Researcher: The site has a tryptophan on a helix, followed by a run of acidic and hydrophobic side chains. The target is an ATPase with chaperone activity from Orrella, possibly just one domain of it: MSDERQILIPQAFLRLYQHPVSGKPIAPRAWLEERHELCEDFSQLLAQQVQAKVLDLGITRDDALERVARGLDADPAPLSLSAQEISWVKSRVAEILYHG

The starting binder is an antibody Fv: VH: DVQLQESGPSLVKPSQTLSLTCSVTGDSGIFFVLSWIRKFPGNRLEYMGYVRFTGKTFYNPSLKSRISITRDTSKNQYYLDLNSVTTEDTATYYCANGNLYYWGQGTLVTVSA VL: DIVLTQSPATLSVTPGNSVSLSCRASQSVYKHLHWYQQKSHESPRLLIKAVSESISGIPSRFSGSGSGTDFTLSINSVETEDFGMYFCQQSVSRPYTFGGGTKLEIK

Co-folded model of the target and the binder:
């Protein structure tokens, strides 16, 4: 076994791309890793923007998070993300802000 | 709402660097992913690479490190540099977003002595 | 790289008739196969994403089917504005690749 660190993909993200009956992946591992990296990067930068809004505007974290989440729903096409990926990103942002 | 426009020289000499700009207007958001695609004479399309909003890139291995894709977030502009061009690089060059939904109008670049 | 082979290379059709365009992949692309139209002097236009998903603003006469390695774009009752090039494209493996195209022309 190689000593190389394996890229970890959360189970919640893997479930976005599993066959609903069999549970088998509907894409190659490398593709899933690429999609997860993109979505995680979105989530991390978005969490930074929430924190910046809290600081700059003096609003609560919950208020700033809601503003950002509404922006994702209002204009999803330029993001090149699927609807299920956007939902995952919203959850991941909250996780970063409150648990991470 | 999102519009993309390529610009740059239409004629480049062999061994020079082909440099193009993609200008993005409209409400693209801050998480934009920009791709470059080219179409050769004879209708063959080639995906060249992308740059993500983080600055992370992917380049088609066929371009063998001749390619560089960069961005200027303050101007909402994206750049393609293709080094050491030959006549085989003659093509119409397009920019597009990450899922290839929005496309620029394309710009023909001819590589000729 | 995943090779996408489109057939036929040229398809001549009388407006009002229906046609099917084929795309075969050298290995499974699952459902990550998309179809584009390109008319003379225009940019490519996304017609169908993910094999069969509709795109806003695209006429319903365009539909897609298939999975894995074999895919079909169907055009019911071809109209004169439909003539041009059609490309399939896979997004499952980088570099993303396009088929060689099918030219749809008036008979």
């Amino acid at each position: 076994m190689s000593d190389e660190r394996q890229i970890l993909i959360p189970q919640a993200f893997l479930r976005l791309y599993q066959h609903p009956v069999s549970g088998k992946p509907i894409a190659p591992r490398a593709w899933l890793e690429e999609r997860h990296e993109l979505c995680e990067d979105f989530s991390q930068l978005l969490a930074q923007q929430v924190q910046a809004k809290v600081l700059d505007l003096g609003i609560t974290r919950d208020d700033a998070l809601e503003r950002v989440a509404r922006g994702l729903d209002a204009d999803p096409a330029p993001l090149s993300l699927s609807a299920q990926e956007i939902s995952w990103v919203k959850s991941r942002v909250a996780e970063i802000l409150y648990h991470g | 709402d999102v519009q993309l426009q390529e610009s740059g020289p239409s004629l480049v000499k062999p061994s020079q660097t082909l440099s193009l700009t993609c200008s993005v207007t409209g409400d693209s958001g801050i998480f934009f992913v920009l791709s470059w695609i080219r179409k050769f004479p004879g209708n063959r399309l080639e995906y060249m690479g992308y740059v993500r909003f983080t600055g992370k890139t992917f380049y088609n291995p066929s371009l063998k490190s001749r390619i560089s894709i960069t961005r200027d977030t303050s101007k909402n502009q994206y750049y393609l540099d293709l080094n050491s061009v030959t006549t085989e690089d003659t093509a119409t060059y397009y920019c597009a977003n990450g899922n290839l939904y929005y496309w620029g109008q394309g710009t023909l670049v001819t590589v000729s002595a | 790289d995943i090779v996408l082979t489109q057939s036929p290379a040229t398809l001549s059709v009388t407006p009002g008739n229906s046609v099917s365009l084929s795309c075969r992949a050298s290995q499974s692309v699952y459902k990550h196969l998309h179809w584009y139209q390109q008319k003379s002097h225009e940019s490519p236009r996304l017609l169908i994403k993910a094999v069969s998903e509709s795109i806003s603003g695209i006429p319903s006469r365009f539909s897609g089917s298939g999975s894995g390695t074999d895919f079909t774009l169907s055009i019911n009752s071809v109209e004169t504005e439909d003539f041009g090039m059609y490309f399939c494209q896979q997004s499952v493996s980088r570099p993303y690749t396009f088929g060689g195209g099918t030219k749809l022309e008036i008979k």

Modeller: Every structure and binding outcome here is predicted, not measured. Numbering runs sequentially along each chain, with H: for heavy, L: for light and no prefix for the target. Each trial alters the template, the best design so far.

Researcher: H:R52H changes a CDR-H2 arginine that forms a salt bridge with Glu37 and rests against Leu38. Is the variant predicted to bind more strongly or weakly than the template?

Modeller: Far more weakly. No reliable binding pose emerges. Histidine is shorter and mostly neutral, so it probably cannot pair with Glu37 as arginine does.

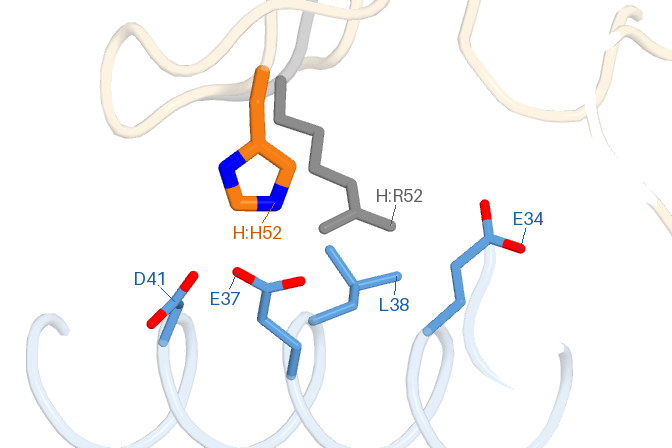
H:R52H near Glu34, Glu37, Leu38 and Asp41, with the old side chain gray, the new one orange and target residues blue. In every panel, a dashed line is a polar contact in that particular model; the text follows the consensus of the predictions, so the two can differ.

Researcher: In CDR-L1, L:Y30D replaces a tyrosine lying against the Ile26, Ala27 and Pro28 loop. Is the prediction better, worse or the same?

Modeller: Much worse, again without a dependable pose. A small, charged aspartate is likely a poor cover for that nonpolar loop.

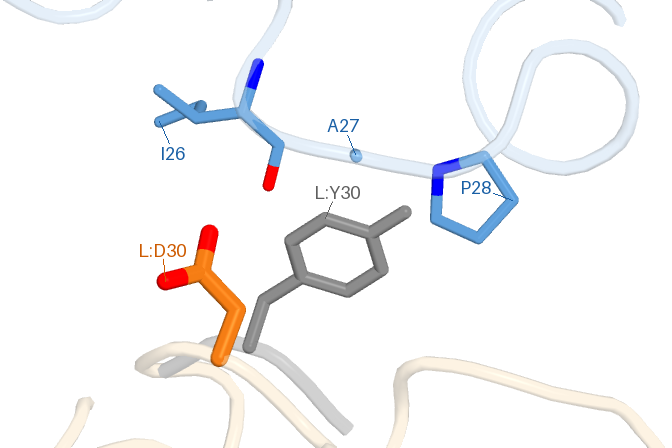
L:Y30D beside Ile26, Ala27 and Pro28.

Researcher: H:Tyr102, in CDR-H3, sits against Pro78. Is H:Y102K a predicted upgrade?

Modeller: No, a large downgrade, and the binder cannot be placed with confidence. Aromatic rings stack well on proline, and a flexible, charged lysine presumably offers no equivalent surface.

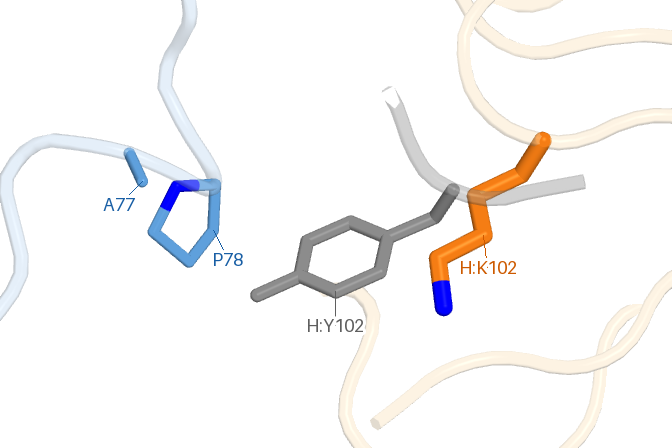
H:Y102K with Ala77 and Pro78.

Researcher: H:Phe53, in CDR-H2, nestles among Leu38, Asp41, Phe42 and Leu45. Does H:F53H strengthen or weaken predicted binding?

Modeller: It weakens it. Histidine only grazes Leu45, and although H:Tyr101 picks up Ala77, H:Lys56 loses its salt bridge to Asp41. The smaller, more polar ring seems to fill this largely hydrophobic patch poorly.

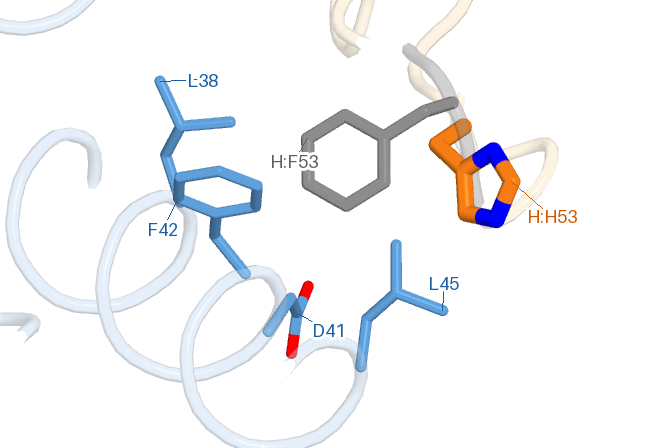
H:F53H among Leu38, Asp41, Phe42 and Leu45.

Researcher: H:S28H alters a CDR-H1 serine that just brushes Pro78. Does it come out better, worse or the same?

Modeller: About the same in the prediction. The histidine makes no lasting contact, which suggests a peripheral position. Elsewhere, L:His32 gains a hydrogen bond to the Ile26 backbone, without evident benefit.

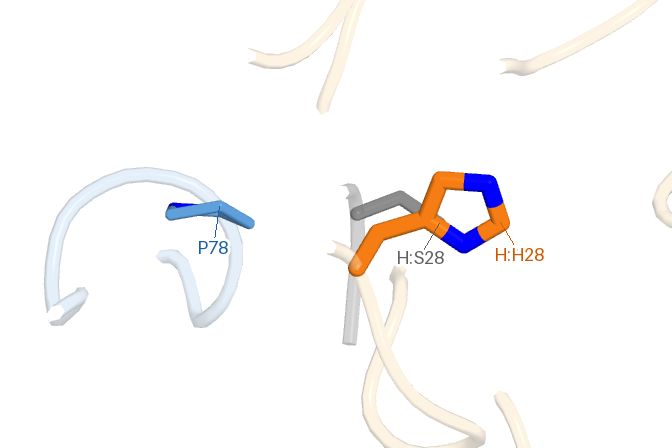
H:S28H near Pro78.

Researcher: H:F53Y adds a hydroxyl to the ring lying among Leu38, Asp41, Phe42 and Leu45. Is that an upgrade?

Modeller: No, a predicted downgrade. Tyrosine hydrogen-bonds to the backbone of Leu38 and Phe42 and still touches Asp41 and Phe42, but stops packing against the leucines. H:Ile30 reaches Leu46, and H:Tyr50 and L:Tyr96 hydrogen-bond to Glu34. As with histidine, polarity apparently costs hydrophobic packing, and the new bonds do not repay it.

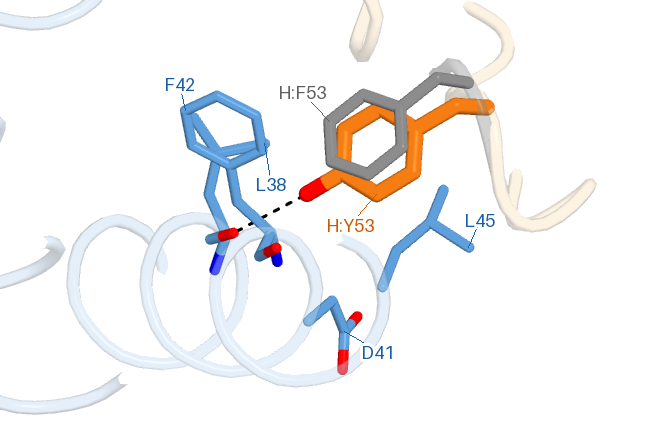
H:F53Y with Leu38, Asp41, Phe42 and Leu45.

Researcher: L:Val92, in CDR-L3, contacts Pro28. Is L:V92L expected to be a stronger or weaker binder?

Modeller: Weaker. Leucine keeps Pro28 and reaches Trp31, but L:Ser91 loses its backbone hydrogen bond to Trp31, and L:Tyr30 loses Ala27. The extra bulk may push its neighbours out of place.

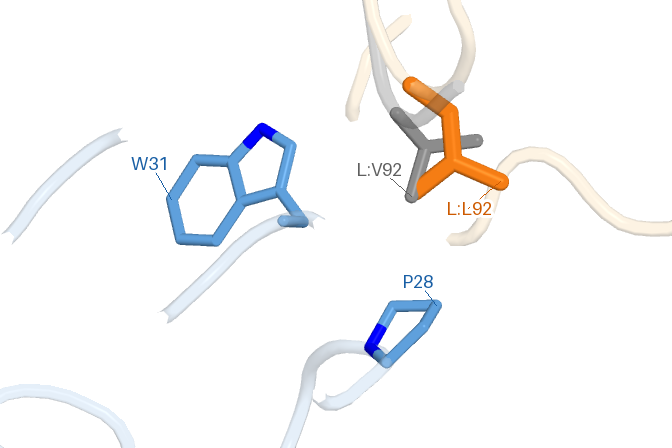
L:V92L beside Pro28 and Trp31.

Researcher: H:Lys56, in CDR-H2, lies along Glu37 and forms salt bridges with it and Asp41. Is H:K56R predicted to be better, worse or the same?

Modeller: Worse. Arginine still lies along Glu37 but pairs only with Asp41. The charge is unchanged, so lysine's compact tip may simply fit better between these acids.

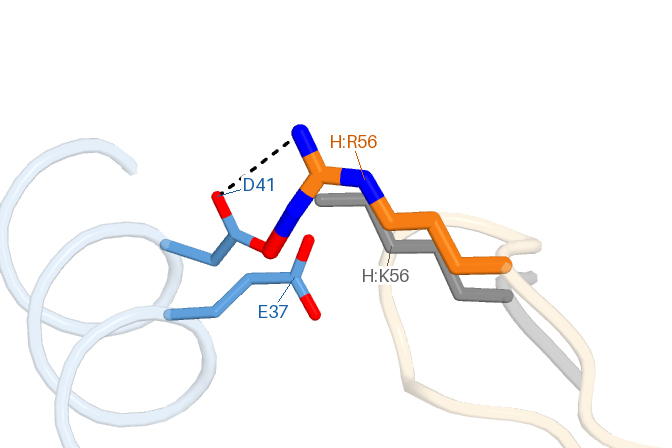
H:K56R with Glu37 and Asp41.

Researcher: H:V33I lengthens a CDR-H1 side chain that rests on Leu38. Is it an upgrade?

Modeller: Yes, a predicted upgrade, and it becomes the template. Isoleucine stays on Leu38, while H:Val2 gains Pro78 and H:Phe31 gains Leu45. The added carbon plausibly snugs the fit and helps nearby residues settle against the target.

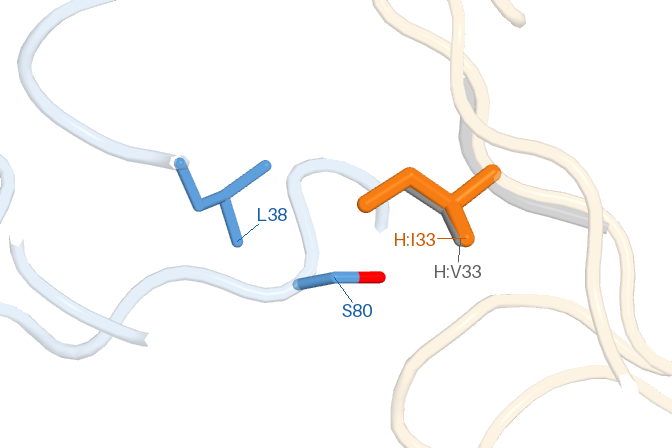
H:V33I near Leu38 and Ser80.

Researcher: L:His32, in CDR-L1, leans on Trp31. With L:H32L, is modelled binding stronger or weaker?

Modeller: Stronger, so it joins H:V33I in the template. Leucine leans on the same tryptophan, so the contacts alone do not explain the gain. A wholly nonpolar side chain may suit the indole ring better.

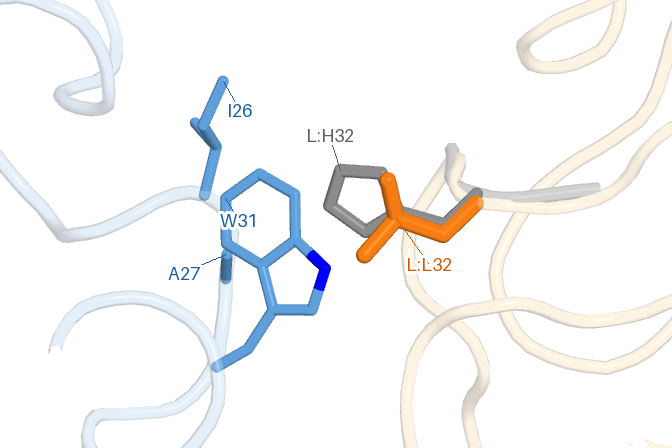
L:H32L with Ile26, Ala27 and Trp31.

Researcher: In this template, H:Ser28 has no persistent contact with the target. Is H:S28A better, worse or the same?

Modeller: The same, as predicted binding goes, so serine stays. Alanine merely skims Pro78. Together with the histidine result, that suggests this side chain contributes little.

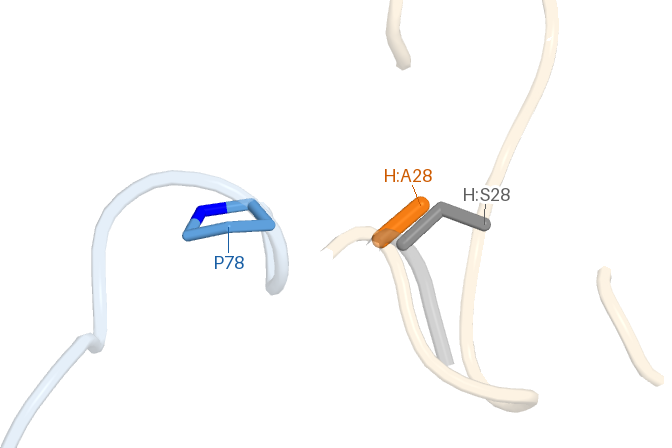
H:S28A near Pro78.

Researcher: H:Y102F removes the hydroxyl from the tyrosine against Pro78. Is that a predicted upgrade?

Modeller: No, more of a sidegrade, and the template keeps tyrosine. Phenylalanine covers both Ala77 and Pro78. Given the lysine result, the ring seems to matter and the hydroxyl seems dispensable.

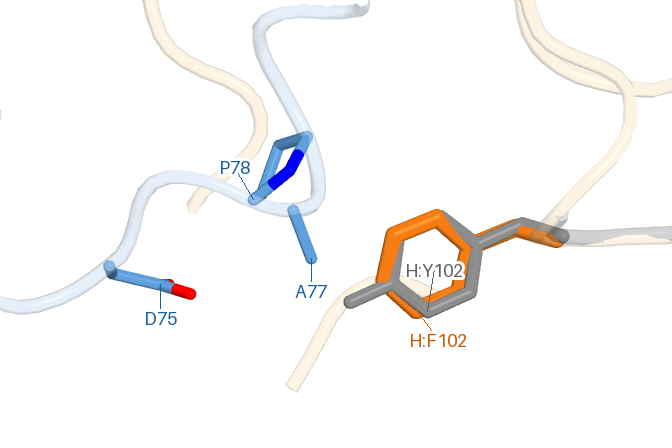
H:Y102F beside Asp75, Ala77 and Pro78.

Researcher: H:R52M puts a long, neutral chain in place of the arginine that pairs with Glu37 and touches Leu38. Is expected binding stronger or weaker?

Modeller: Much weaker. Methionine keeps Leu38 but cannot form the salt bridge, and H:Phe31 loses Leu45, Leu46 and Gln49. Hydrophobic contact alone appears insufficient here.

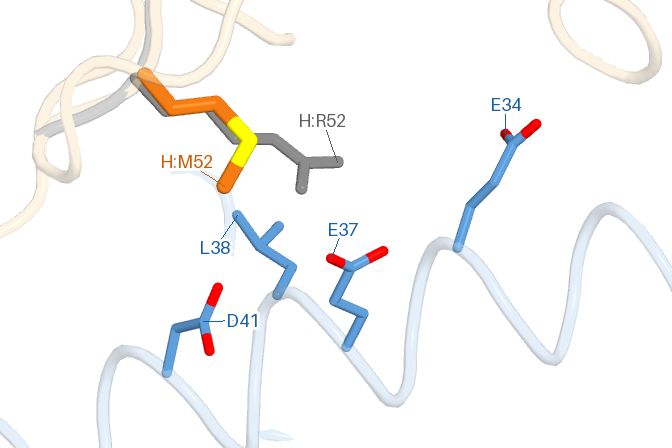
H:R52M among Glu34, Glu37, Leu38 and Asp41.

Researcher: H:R52Y swaps that same partner of Glu37 and Leu38 for a ring with a hydroxyl. Is the prediction better, worse or the same?

Modeller: Far worse. Tyrosine also keeps Leu38 without the salt bridge, while H:Phe31 gains Leu79 and loses Gln49. Histidine, methionine and tyrosine all lack arginine's long, positively charged reach, the likely requirement beside these acids.

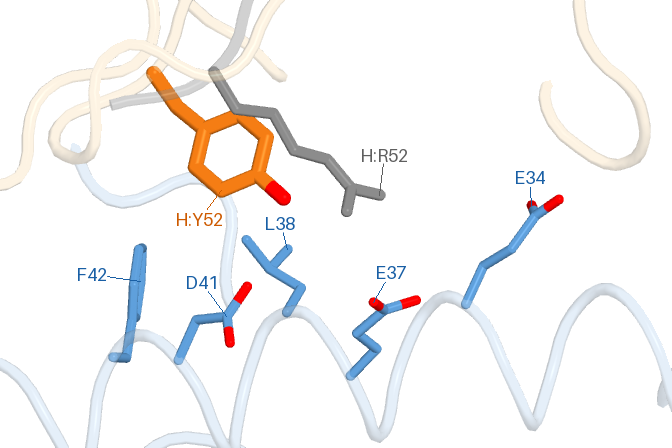
H:R52Y with Glu34, Glu37, Leu38, Asp41 and Phe42.

Researcher: H:Phe32, in CDR-H1, holds no consistent contact with the target. Is H:F32L an upgrade?

Modeller: Yes, the prediction improves, and the template takes it. Leucine tucks against Leu38, Phe42, Leu79 and Leu81, and H:Asn97 gains a hydrogen bond to Ser80. The binder's loop contacts shift: H:Phe31 trades Phe42 and Leu45 for Pro78, and H:Ile30 loses Gln49. The smaller side chain probably fits a hydrophobic hollow that the rigid ring does not occupy.

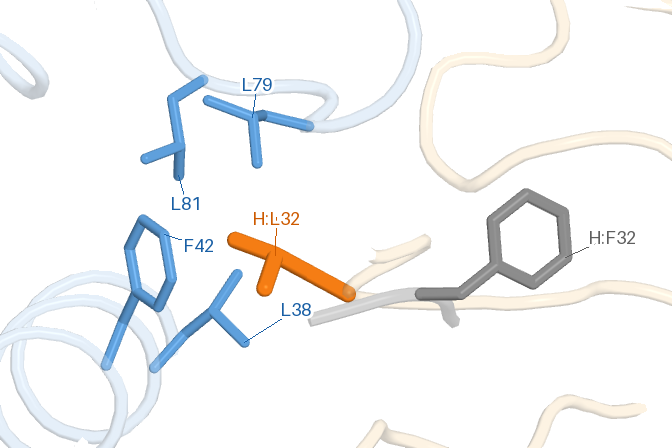
H:F32L among Leu38, Phe42, Leu79 and Leu81.

Researcher: L:Ser91, in CDR-L3, makes a backbone hydrogen bond to Trp31. Is L:S91Y predicted to be stronger or weaker than the template?

Modeller: Neither, about on par, so serine remains. Tyrosine keeps the bond and adds packing against Trp31. A backbone bond can survive a change of side chain, but the contacts do not show why the added packing brings no gain.

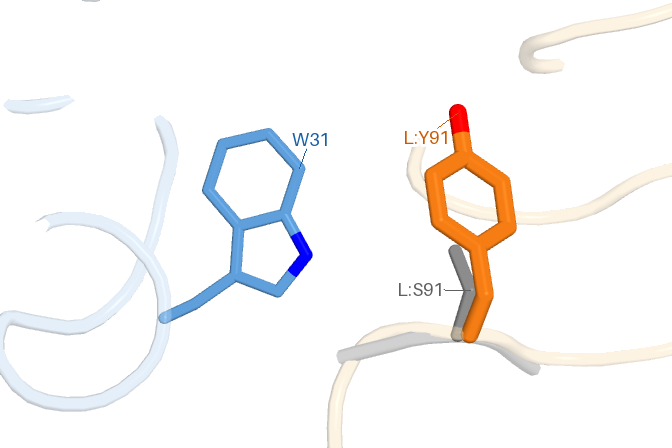
L:S91Y beside Trp31.

Researcher: Which design is best overall?

Modeller: The one carrying H:F32L/H:V33I/L:H32L. It has a confidently modelled interface and is predicted to bind far better than the start: VH: DVQLQESGPSLVKPSQTLSLTCSVTGDSGIFLILSWIRKFPGNRLEYMGYVRFTGKTFYNPSLKSRISITRDTSKNQYYLDLNSVTTEDTATYYCANGNLYYWGQGTLVTVSA VL: DIVLTQSPATLSVTPGNSVSLSCRASQSVYKLLHWYQQKSHESPRLLIKAVSESISGIPSRFSGSGSGTDFTLSINSVETEDFGMYFCQQSVSRPYTFGGGTKLEIK

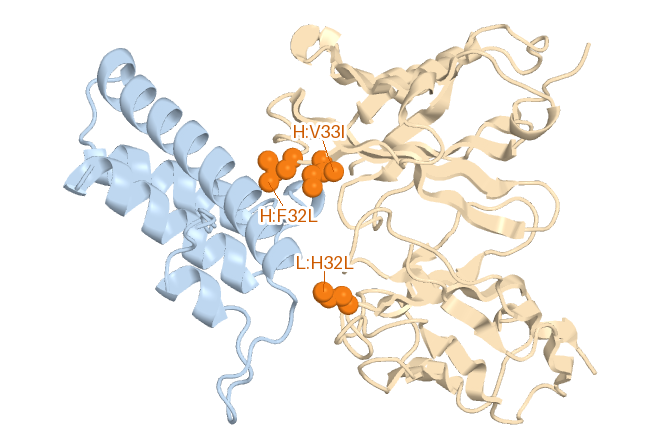
The final complex, with the target pale blue, the binder pale orange and side chains that differ from the start as orange spheres.

Researcher: What does this target want from a binder?

Modeller: The predictions favor hydrophobic side chains of the proper size, flanked by positive charge. Around Leu38, Phe42, Leu45, Leu79 and Leu81, that means H:Leu32, H:Ile33 and H:Phe53. The neighbouring acids call for H:Arg52 above all, and for H:Lys56, both pairing with Glu37 in the final design. L:Arg94 pairs with Glu34 and CDR-H3 hydrogen-bonds to Ser80, though neither is tested by a replacement.

On the light chain, they favor L:Tyr30 over the Ile26 to Pro28 loop, L:Leu32 against Trp31 and a compact L:Val92 beside Pro28. Near Ala77 and Pro78, either H:Tyr102 or H:Phe102 serves, while H:Ser28 and L:Ser91 tolerate the changes tried.

They argue against removing the charge of H:Arg52, exchanging H:Lys56 for arginine, making H:Phe53 more polar, enlarging L:Val92, or putting charged residues in place of L:Tyr30 and H:Tyr102.